The target is the flagellar assembly factor FliW from an unclassified Fusibacter, possibly a single domain of the protein. The binder is an antibody Fv, numbered sequentially along each chain. All structures and effects described here are computed, and none rests on a binding measurement.

Target sequence: MMETQIIGVGKVEYQEENILHFTNGMYGFENLTRYIFVAAAEPEFPFFYLKSLERDDLQFIVTNPFLFVDKYDFELADAVVEALKIKEVSDVSVYNLVVLLDDVAKTTINLKAPIIVNHKSMLASQVILKEEYAFKHQLFVNQGDEDA

Starting design: VH: DVQLQESGPSLVKPSQTLSLTCSVTGDRFRNNDISWIRKFPGNRLEYMGYVLEVDVTVYNPSLKSRISITRDTSKNQYYLDLNSVTTEDTATYYCANLGGRYWGQGTLVTVSA VL: DIVLTQSPATLSVTPGNSVSLSCRASQSVGGFHHWYQQKSHESPRLLIKATGGRASGIPSRFSGSGSGTDFTLSINSVETEDFGMYFCQQPMMDKTTFGGGTKLEIK

Folding the sequences together gives this model.
Amino acid sequence: MMETQIIGVGKVEYQEENILHFTNGMYGFENLTRYIFVAAAEPEFPFFYLKSLERDDLQFIVTNPFLFVDKYDFELADAVVEALKIKEVSDVSVYNLVVLLDDVAKTTINLKAPIIVNHKSMLASQVILKEEYAFKHQLFVNQGDEDA
Amino acid sequence: DVQLQESGPSLVKPSQTLSLTCSVTGDRFRNNDISWIRKFPGNRLEYMGYVLEVDVTVYNPSLKSRISITRDTSKNQYYLDLNSVTTEDTATYYCANLGGRYWGQGTLVTVSA
Amino acid sequence: DIVLTQSPATLSVTPGNSVSLSCRASQSVGGFHHWYQQKSHESPRLLIKATGGRASGIPSRFSGSGSGTDFTLSINSVETEDFGMYFCQQPMMDKTTFGGGTKLEIK
């Protein structure tokens, strides 16, 4: 039984099987390869923490993009498929970084650089997509904001 | 397209454990983060909990003492166990993906002596 | 606990007219708010996600708006297939809840 400290949550226990192993670390943190997912009890949003096990002060806020966008289709480069040992589509889970701002309505999701997880092998990589997606896509859409 | 289907008993006696299976099929690029929702007589919906593909589980606090949601990745199946049921647990039970795009057909479970 | 209060409980409308359904949260949910339709003997159908994002395949006559605690589903020019139950949802982590529903029925 292993433990770590999550900012905003407190002490969390985890098992070896829960560890995500990044074949390439997150952009800007390429040398950090071991992370865990933690459900956030707070705040009141459908976010998860991706916590570094190698650096006590580093965690990311991530979400399932399919909660917010219907059409999020892209191809994975063969190198990514091989590095993550992906054998079939159902191996793949997708999570995206979220930036929370003081004004929650301005919260953004990085659709351009998803985190690709093979949930059967627990290998992961952050990739930059060739498709035209935004680095800072606004999560919340108001009908009035889309008036032509 | 992703398809979800609930299966399990339609009748459970009080004090027993209600056990349901959600089978997920379809060859689509998706996060199969699966939630369980139930609908009581009178059209009230209650969220029960979910499990992520990365094995994080979250339960409705009102149920956390008697609920268990688990999965078998080799079978692409997700399981709901609700212990110590009473007649107030009579409801139609659904599994759905976390985003709510795909729902099973629902299965009515009656708790009666 | 976040309580979602839907109003009205029942809304009678003549096809061709427009309606608005209200959902009020007991505390702010930001923009994490969904709308579902459920017809008799069917599973819920996602209409609107993240306040105003129309789900794939949903007709443009459905629109969502709001923020914080007050959310609205608008249906322009109601069609006969639109009658049924409408539920709002806030998809918070361990506290995801649904509203009590609004029945849309023919006048």
């Amino acid at each position: 039984m292993m433990e770590t400290q999550i900012i905003g949550v407190g002490k969390v226990e985890y098992q070896e099987e829960n560890i995500l192993h990044f074949t390439n670390g997150m952009y800007g943190f390429e040398n950090l390869t071991r992370y865990i997912f933690v459900a956030a009890a707070e705040p009141e949003f459908p976010f998860f923490y991706l916590k570094s096990l190698e650096r006590d002060d580093l965690q990311f806020i991530v979400t399932n993009p399919f909660l917010f966008v219907d059409k999020y289709d892209f191809e994975l480069a063969d190198a990514v498929v091989e590095a993550l040992k992906i054998k079939e589509v159902s191996d793949v889970s997708v999570y995206n970084l979220v930036v929370l701002l003081d004004d929650v309505a301005k919260t953004t999701i990085n659709l351009k650089a998803p985190i690709i997880v093979n949930h059967k092998s627990m290998l992961a990589s952050q990739v930059i997509l060739k498709e035209e997606y935004a680095f800072k896509h606004q999560l919340f859409v108001n009908q009035g904001d889309e008036d032509a | 397209d992703v398809q979800l289907q609930e299966s399990g008993p339609s009748l459970v006696k009080p004090s027993q454990t209600l056990s349901l299976t959600c089978s997920v099929t379809g060859d689509r690029f998706r996060n199969n983060d699966i939630s369980w929702i139930r609908k009581f007589p009178g059209n009230r919906l209650e969220y029960m909990g979910y499990v992520l593909e990365v094995d994080v589980t979250v339960y409705n606090p009102s149920l956390k003492s008697r609920i268990s949601i688990t999965r078998d990745t080799s079978k692409n199946q997700y399981y709901l166990d609700l212990n110590s049921v009473t007649t107030e647990d009579t409801a139609t039970y659904y599994c759905a993906n976390l985003g709510g795009r795909y729902w099973g057909q629902g299965t009515l479970v009656t708790v009666s002596a | 606990d976040i309580v979602l209060t839907q109003s009205p409980a029942t809304l009678s409308v003549t096809p061709g007219n427009s309606v608005s359904l209200s959902c009020r949260a007991s505390q702010s949910v930001g923009g994490f708010h969904h709308w579902y339709q459920q017809k008799s003997h069917e599973s819920p159908r996602l209409l609107i996600k993240a306040t105003g994002g129309r789900a794939s395949g949903i007709p443009s006559r459905f629109s969502g708006s709001g923020s914080g605690t007050d959310f609205t589903l608008s249906i322009n020019s109601v069609e006969t297939e639109d009658f049924g139950m409408y539920f709002c949802q806030q998809p918070m982590m361990d506290k995801t809840t649904f509203g009590g529903g609004t029945k849309l029925e023919i006048k």

The site on FliW includes strand residues F37, F48 and Y95, loop residues E44 to P46, and helical residues F66 to F68, with polar N64 and acidic D70 nearby. Binder residues are labelled heavy or light, and unlabelled residues belong to the target. The starting design is the first lead.

## Heavy V56N and light G52P

Heavy V56 rests against F37 and A39, and light G52 forms a backbone hydrogen bond with V141. The variant is predicted to bind far more loosely than the current lead. The pose shifts, heavy N56 only grazes A39, and the V141 bond disappears. Asparagine suits a nonpolar surface poorly and proline has no backbone NH, so either may be responsible.

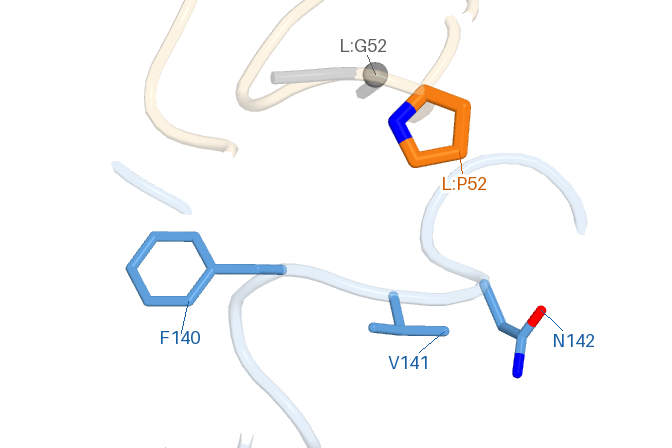
Light G52P near F140, V141 and N142, with the old side chain gray, the new one orange and target residues blue. Here and below, any dashes link polar atoms that lie close in one sampled model; some don't hold up in repeat predictions, and the text doesn't count them.

## Heavy N31Y

Heavy N31 contacts N64, F66, S93 and V94, and hydrogen bonds to the V94 backbone. The modelled complex is less tight than that of the current lead. The tyrosine loses these contacts and merely brushes S90, probably because its ring is too bulky for the space.

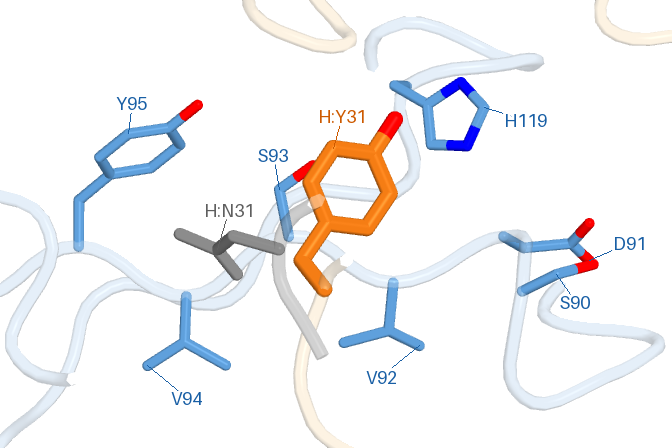
Heavy N31Y beside the target segment S90 to Y95 and H119.

## Heavy R28S and G99A

Heavy R28 and heavy G99 make only marginal contact, with V89 and L67 respectively. With both substitutions, the binder is expected to outbind the current lead, and both are carried forward. Heavy S28 remains peripheral, while heavy A99 sits against F66 and L67. The added methyl group plausibly fills a nonpolar gap, although neither substitution is tested alone.

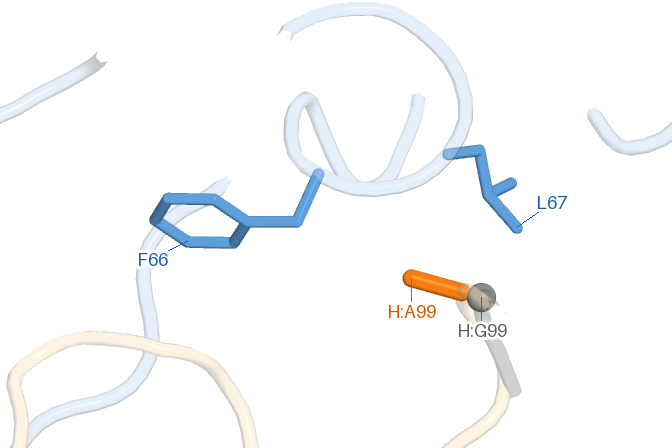
Heavy G99A with F66 and L67.

## Heavy F29L and light P91F

Heavy F29 lies against V89 and V92, while light P91 scarcely reaches P46. This pair yields a tighter predicted binder and becomes the current lead. Heavy L29 contacts F74 and V92, and light F91 meets F45, P46, L67 and F68, although heavy A99 loses L67. Burial of the new ring in this hydrophobic patch is a likely contributor, but the leucine may also help.

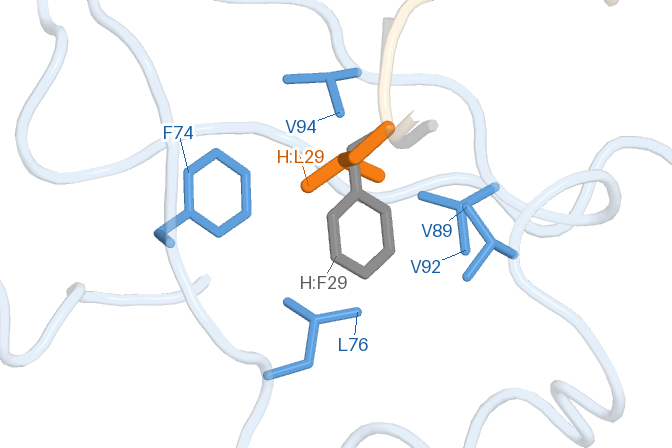
Heavy F29L among F74, L76, V89, V92 and V94.

## Heavy N31V and light D94R

Heavy N31 still bonds to the V94 backbone, and light D94 hydrogen bonds to E44 through its backbone despite their like charges. The modelled complex is about as tight as that of the current lead, which is retained. Heavy V31 makes no stable contact, while light R94 forms a salt bridge with E44 and heavy N32 picks up N64 and S93. The gains and losses may cancel.

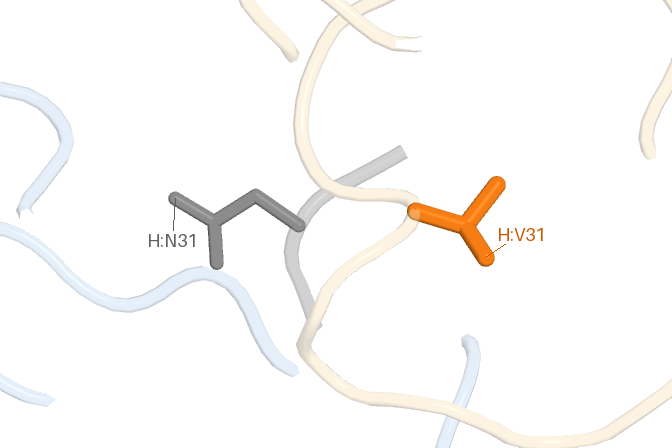
Heavy N31V, with the old binder laid onto the new pose and no target residue close enough to be drawn.

## Heavy Y50W and A99L

Heavy Y50 contacts F45 and F48, and heavy A99 contacts F66. With both enlarged, the binder is predicted to underperform the current lead. Heavy W50 keeps both partners and heavy L99 adds L67, but hydrogen bonds from heavy D33 to Y95 and heavy E53 to H119 are lost. Extra bulk at either position may displace these polar pairs.

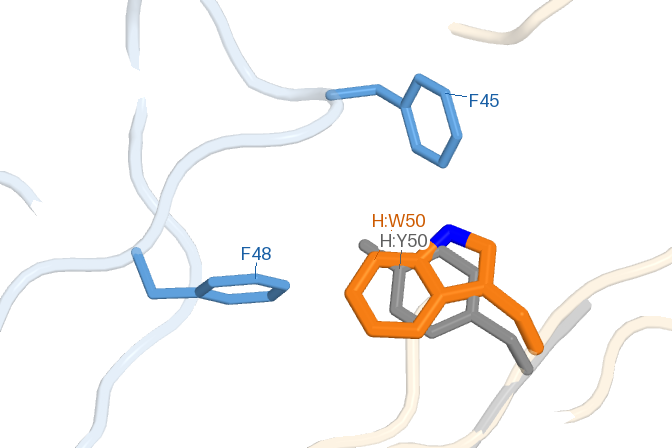
Heavy Y50W with F45 and F48.

## Light F32A

Light F32 sits among P46, F47, F68 and F140. The alanine variant is a looser predicted binder than the current lead. Only a faint contact with F140 remains, suggesting that this aromatic cluster needs a large hydrophobic partner.

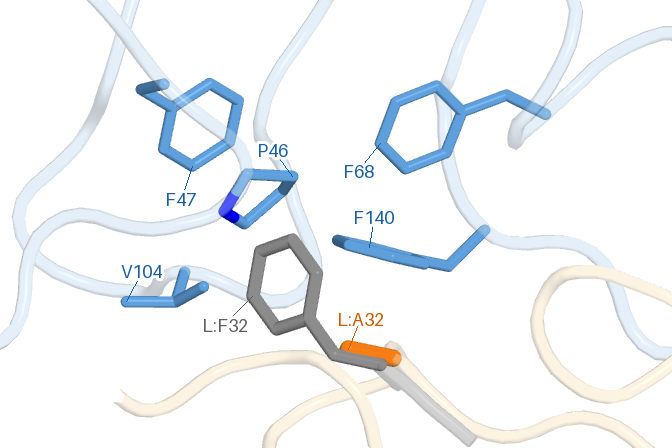
Light F32A with P46, F47, F68, V104 and F140.

## Heavy R30N and V54L

Heavy R30 lies along F66 and hydrogen bonds to the D70 backbone, while heavy V54 contacts F37 and Y95. The modelled complex is far less tight than that of the current lead. Heavy N30 loses the bond and hardly reaches F66. Heavy L54 trades Y95 for M122, and neighbouring heavy Y50 and V56 lose aromatic contacts. The shorter reach of asparagine and a poorer fit of leucine may both contribute.

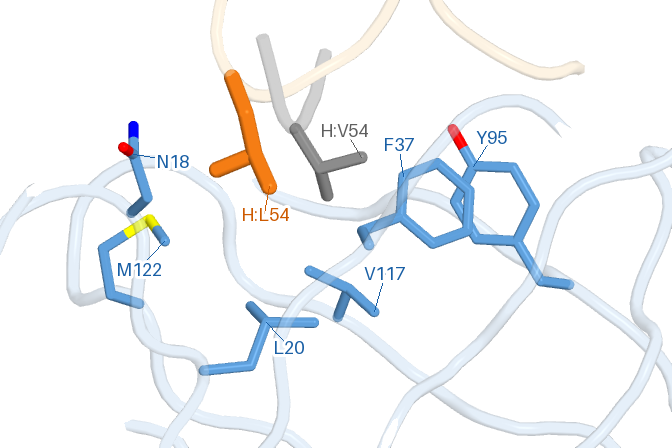
Heavy V54L near F37, Y95, V117 and M122.

## Light F91M and M93F

Light F91 contacts F45, P46, L67 and F68, whereas light M93 only skims E44 and F45. With this exchange, the binder is expected to fall behind the current lead. Light M91 retains only F45, and light F93 makes little contact. The ring appears more useful at light position 91, although the two effects are not separated.

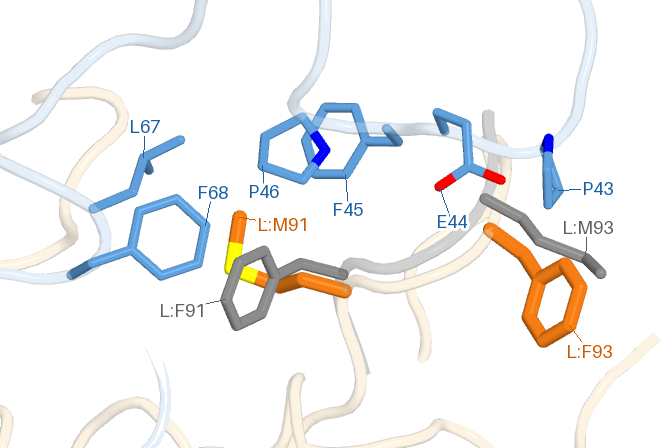
Light F91M and M93F beside P43 to P46, L67 and F68.

## Heavy D33V

Heavy D33 hydrogen bonds to N64 and Y95. This substitution alone gives a far looser predicted binder than the current lead. Valine makes no lasting contact, and its side chain cannot accept hydrogen bonds, which probably leaves these polar target groups poorly satisfied.

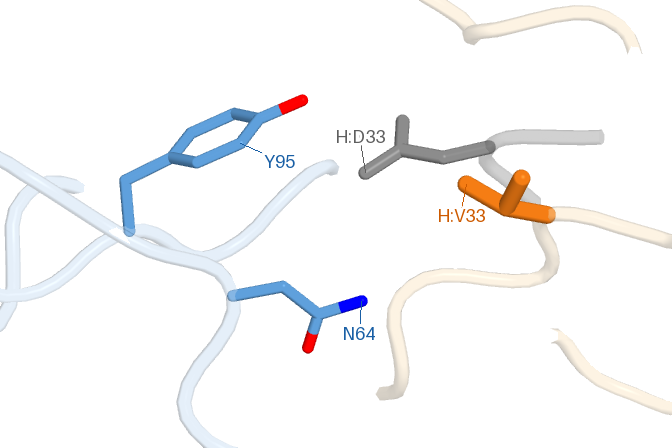
Heavy D33V with N64 and Y95.

## Heavy Y50M

Heavy Y50 spans F45 and F48 in the current lead. The methionine variant is modelled to bind less tightly. It keeps F45 but loses F48, and heavy R71 loses its hydrogen bond to H119. A flexible chain seems to cover the two target rings less well than tyrosine does.

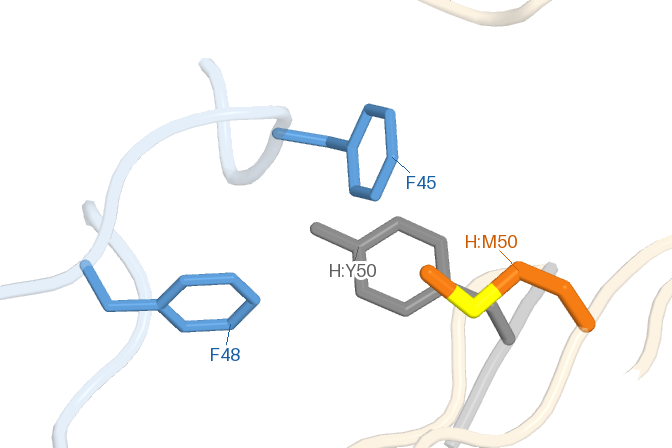
Heavy Y50M with F45 and F48.

## Heavy V54A

Heavy V54 nestles against F37 and Y95. With alanine here, the binder is predicted to trail the current lead. Both contacts vanish, leaving a glancing one with N18, and the bond from heavy D33 to Y95 is also lost. Together with the leucine variant, this suggests that valine's size and shape suit the space.

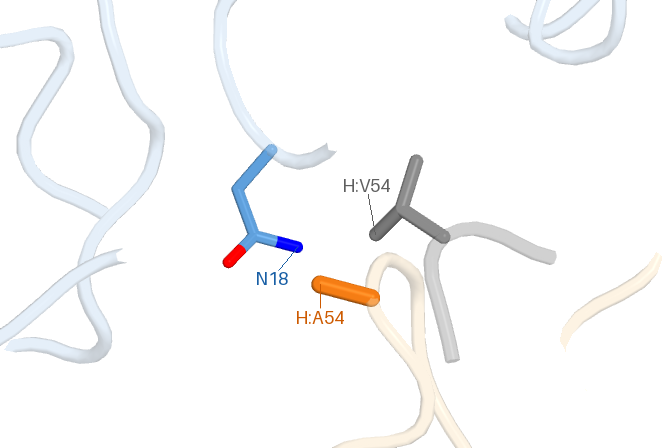
Heavy V54A near N18, with the old binder laid onto the new pose.

## Light T96W

Light T96 has no consistent contact with the target. The tryptophan variant is a tighter predicted binder and becomes the current lead. The indole only lightly touches P46 and L67, while light D94 gains P43 and heavy N31 loses F66. These small changes do not clearly explain the improvement.

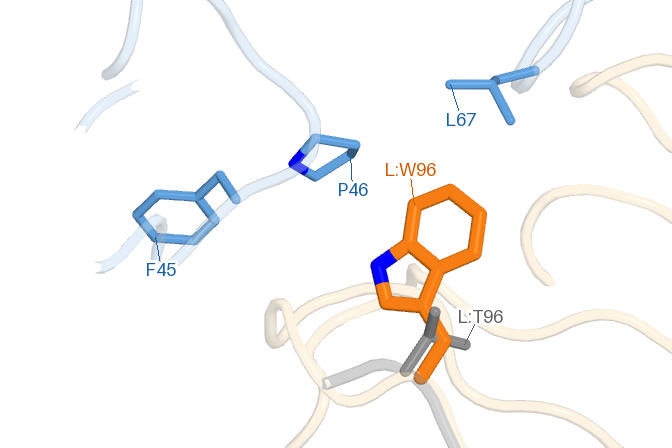
Light T96W near F45, P46 and L67.

## Heavy V54P and light M92F

Heavy V54 contacts F37 and Y95, while light M92 rests against F45 and forms a backbone hydrogen bond with it. The modelled complex is less tight than that of the current lead. Heavy P54 just brushes F37, and light F92 loses steady contact altogether. Either loss could account for the result.

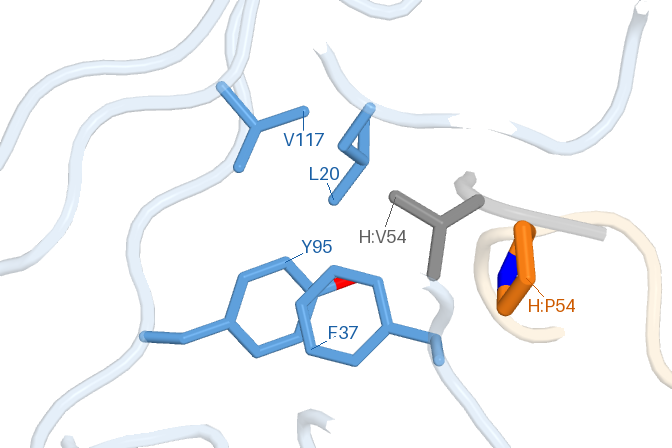
Heavy V54P with L20, F37, Y95 and V117.

## Final design

The best design carries heavy R28S, F29L and G99A with light P91F and T96W. It is predicted to bind far more tightly than the starting design, and its interface is modelled with confidence.

Final sequence: VH: DVQLQESGPSLVKPSQTLSLTCSVTGDSLRNNDISWIRKFPGNRLEYMGYVLEVDVTVYNPSLKSRISITRDTSKNQYYLDLNSVTTEDTATYYCANLAGRYWGQGTLVTVSA VL: DIVLTQSPATLSVTPGNSVSLSCRASQSVGGFHHWYQQKSHESPRLLIKATGGRASGIPSRFSGSGSGTDFTLSINSVETEDFGMYFCQQFMMDKWTFGGGTKLEIK

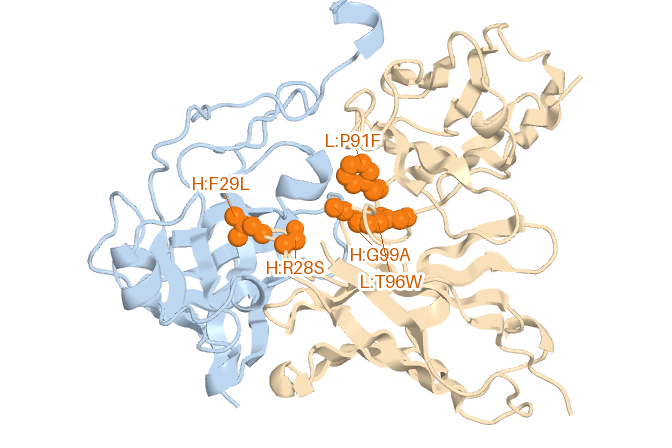
The final complex, with the target pale blue, the binder pale orange and side chains that differ from the start as orange spheres.

The predictions favor aromatic side chains against the hydrophobic surface formed by F45, P46, F47, L67, F68 and F140. Phenylalanine suits light positions 32 and 91, and tryptophan at light 96 borders the same patch. On the heavy chain, they favor tyrosine at 50 against F48, valine at 54 against F37 and Y95, and aspartate at 33 bonded to N64 and Y95.

Evidence from paired substitutions is less direct, but supports keeping heavy L29, R30, V56 and A99 and light G52 and M92. The changes to avoid are a nonpolar residue in place of heavy D33, loss of the ring at light 32 or heavy 50, a bulky ring at heavy 31, and reshaping of heavy V54.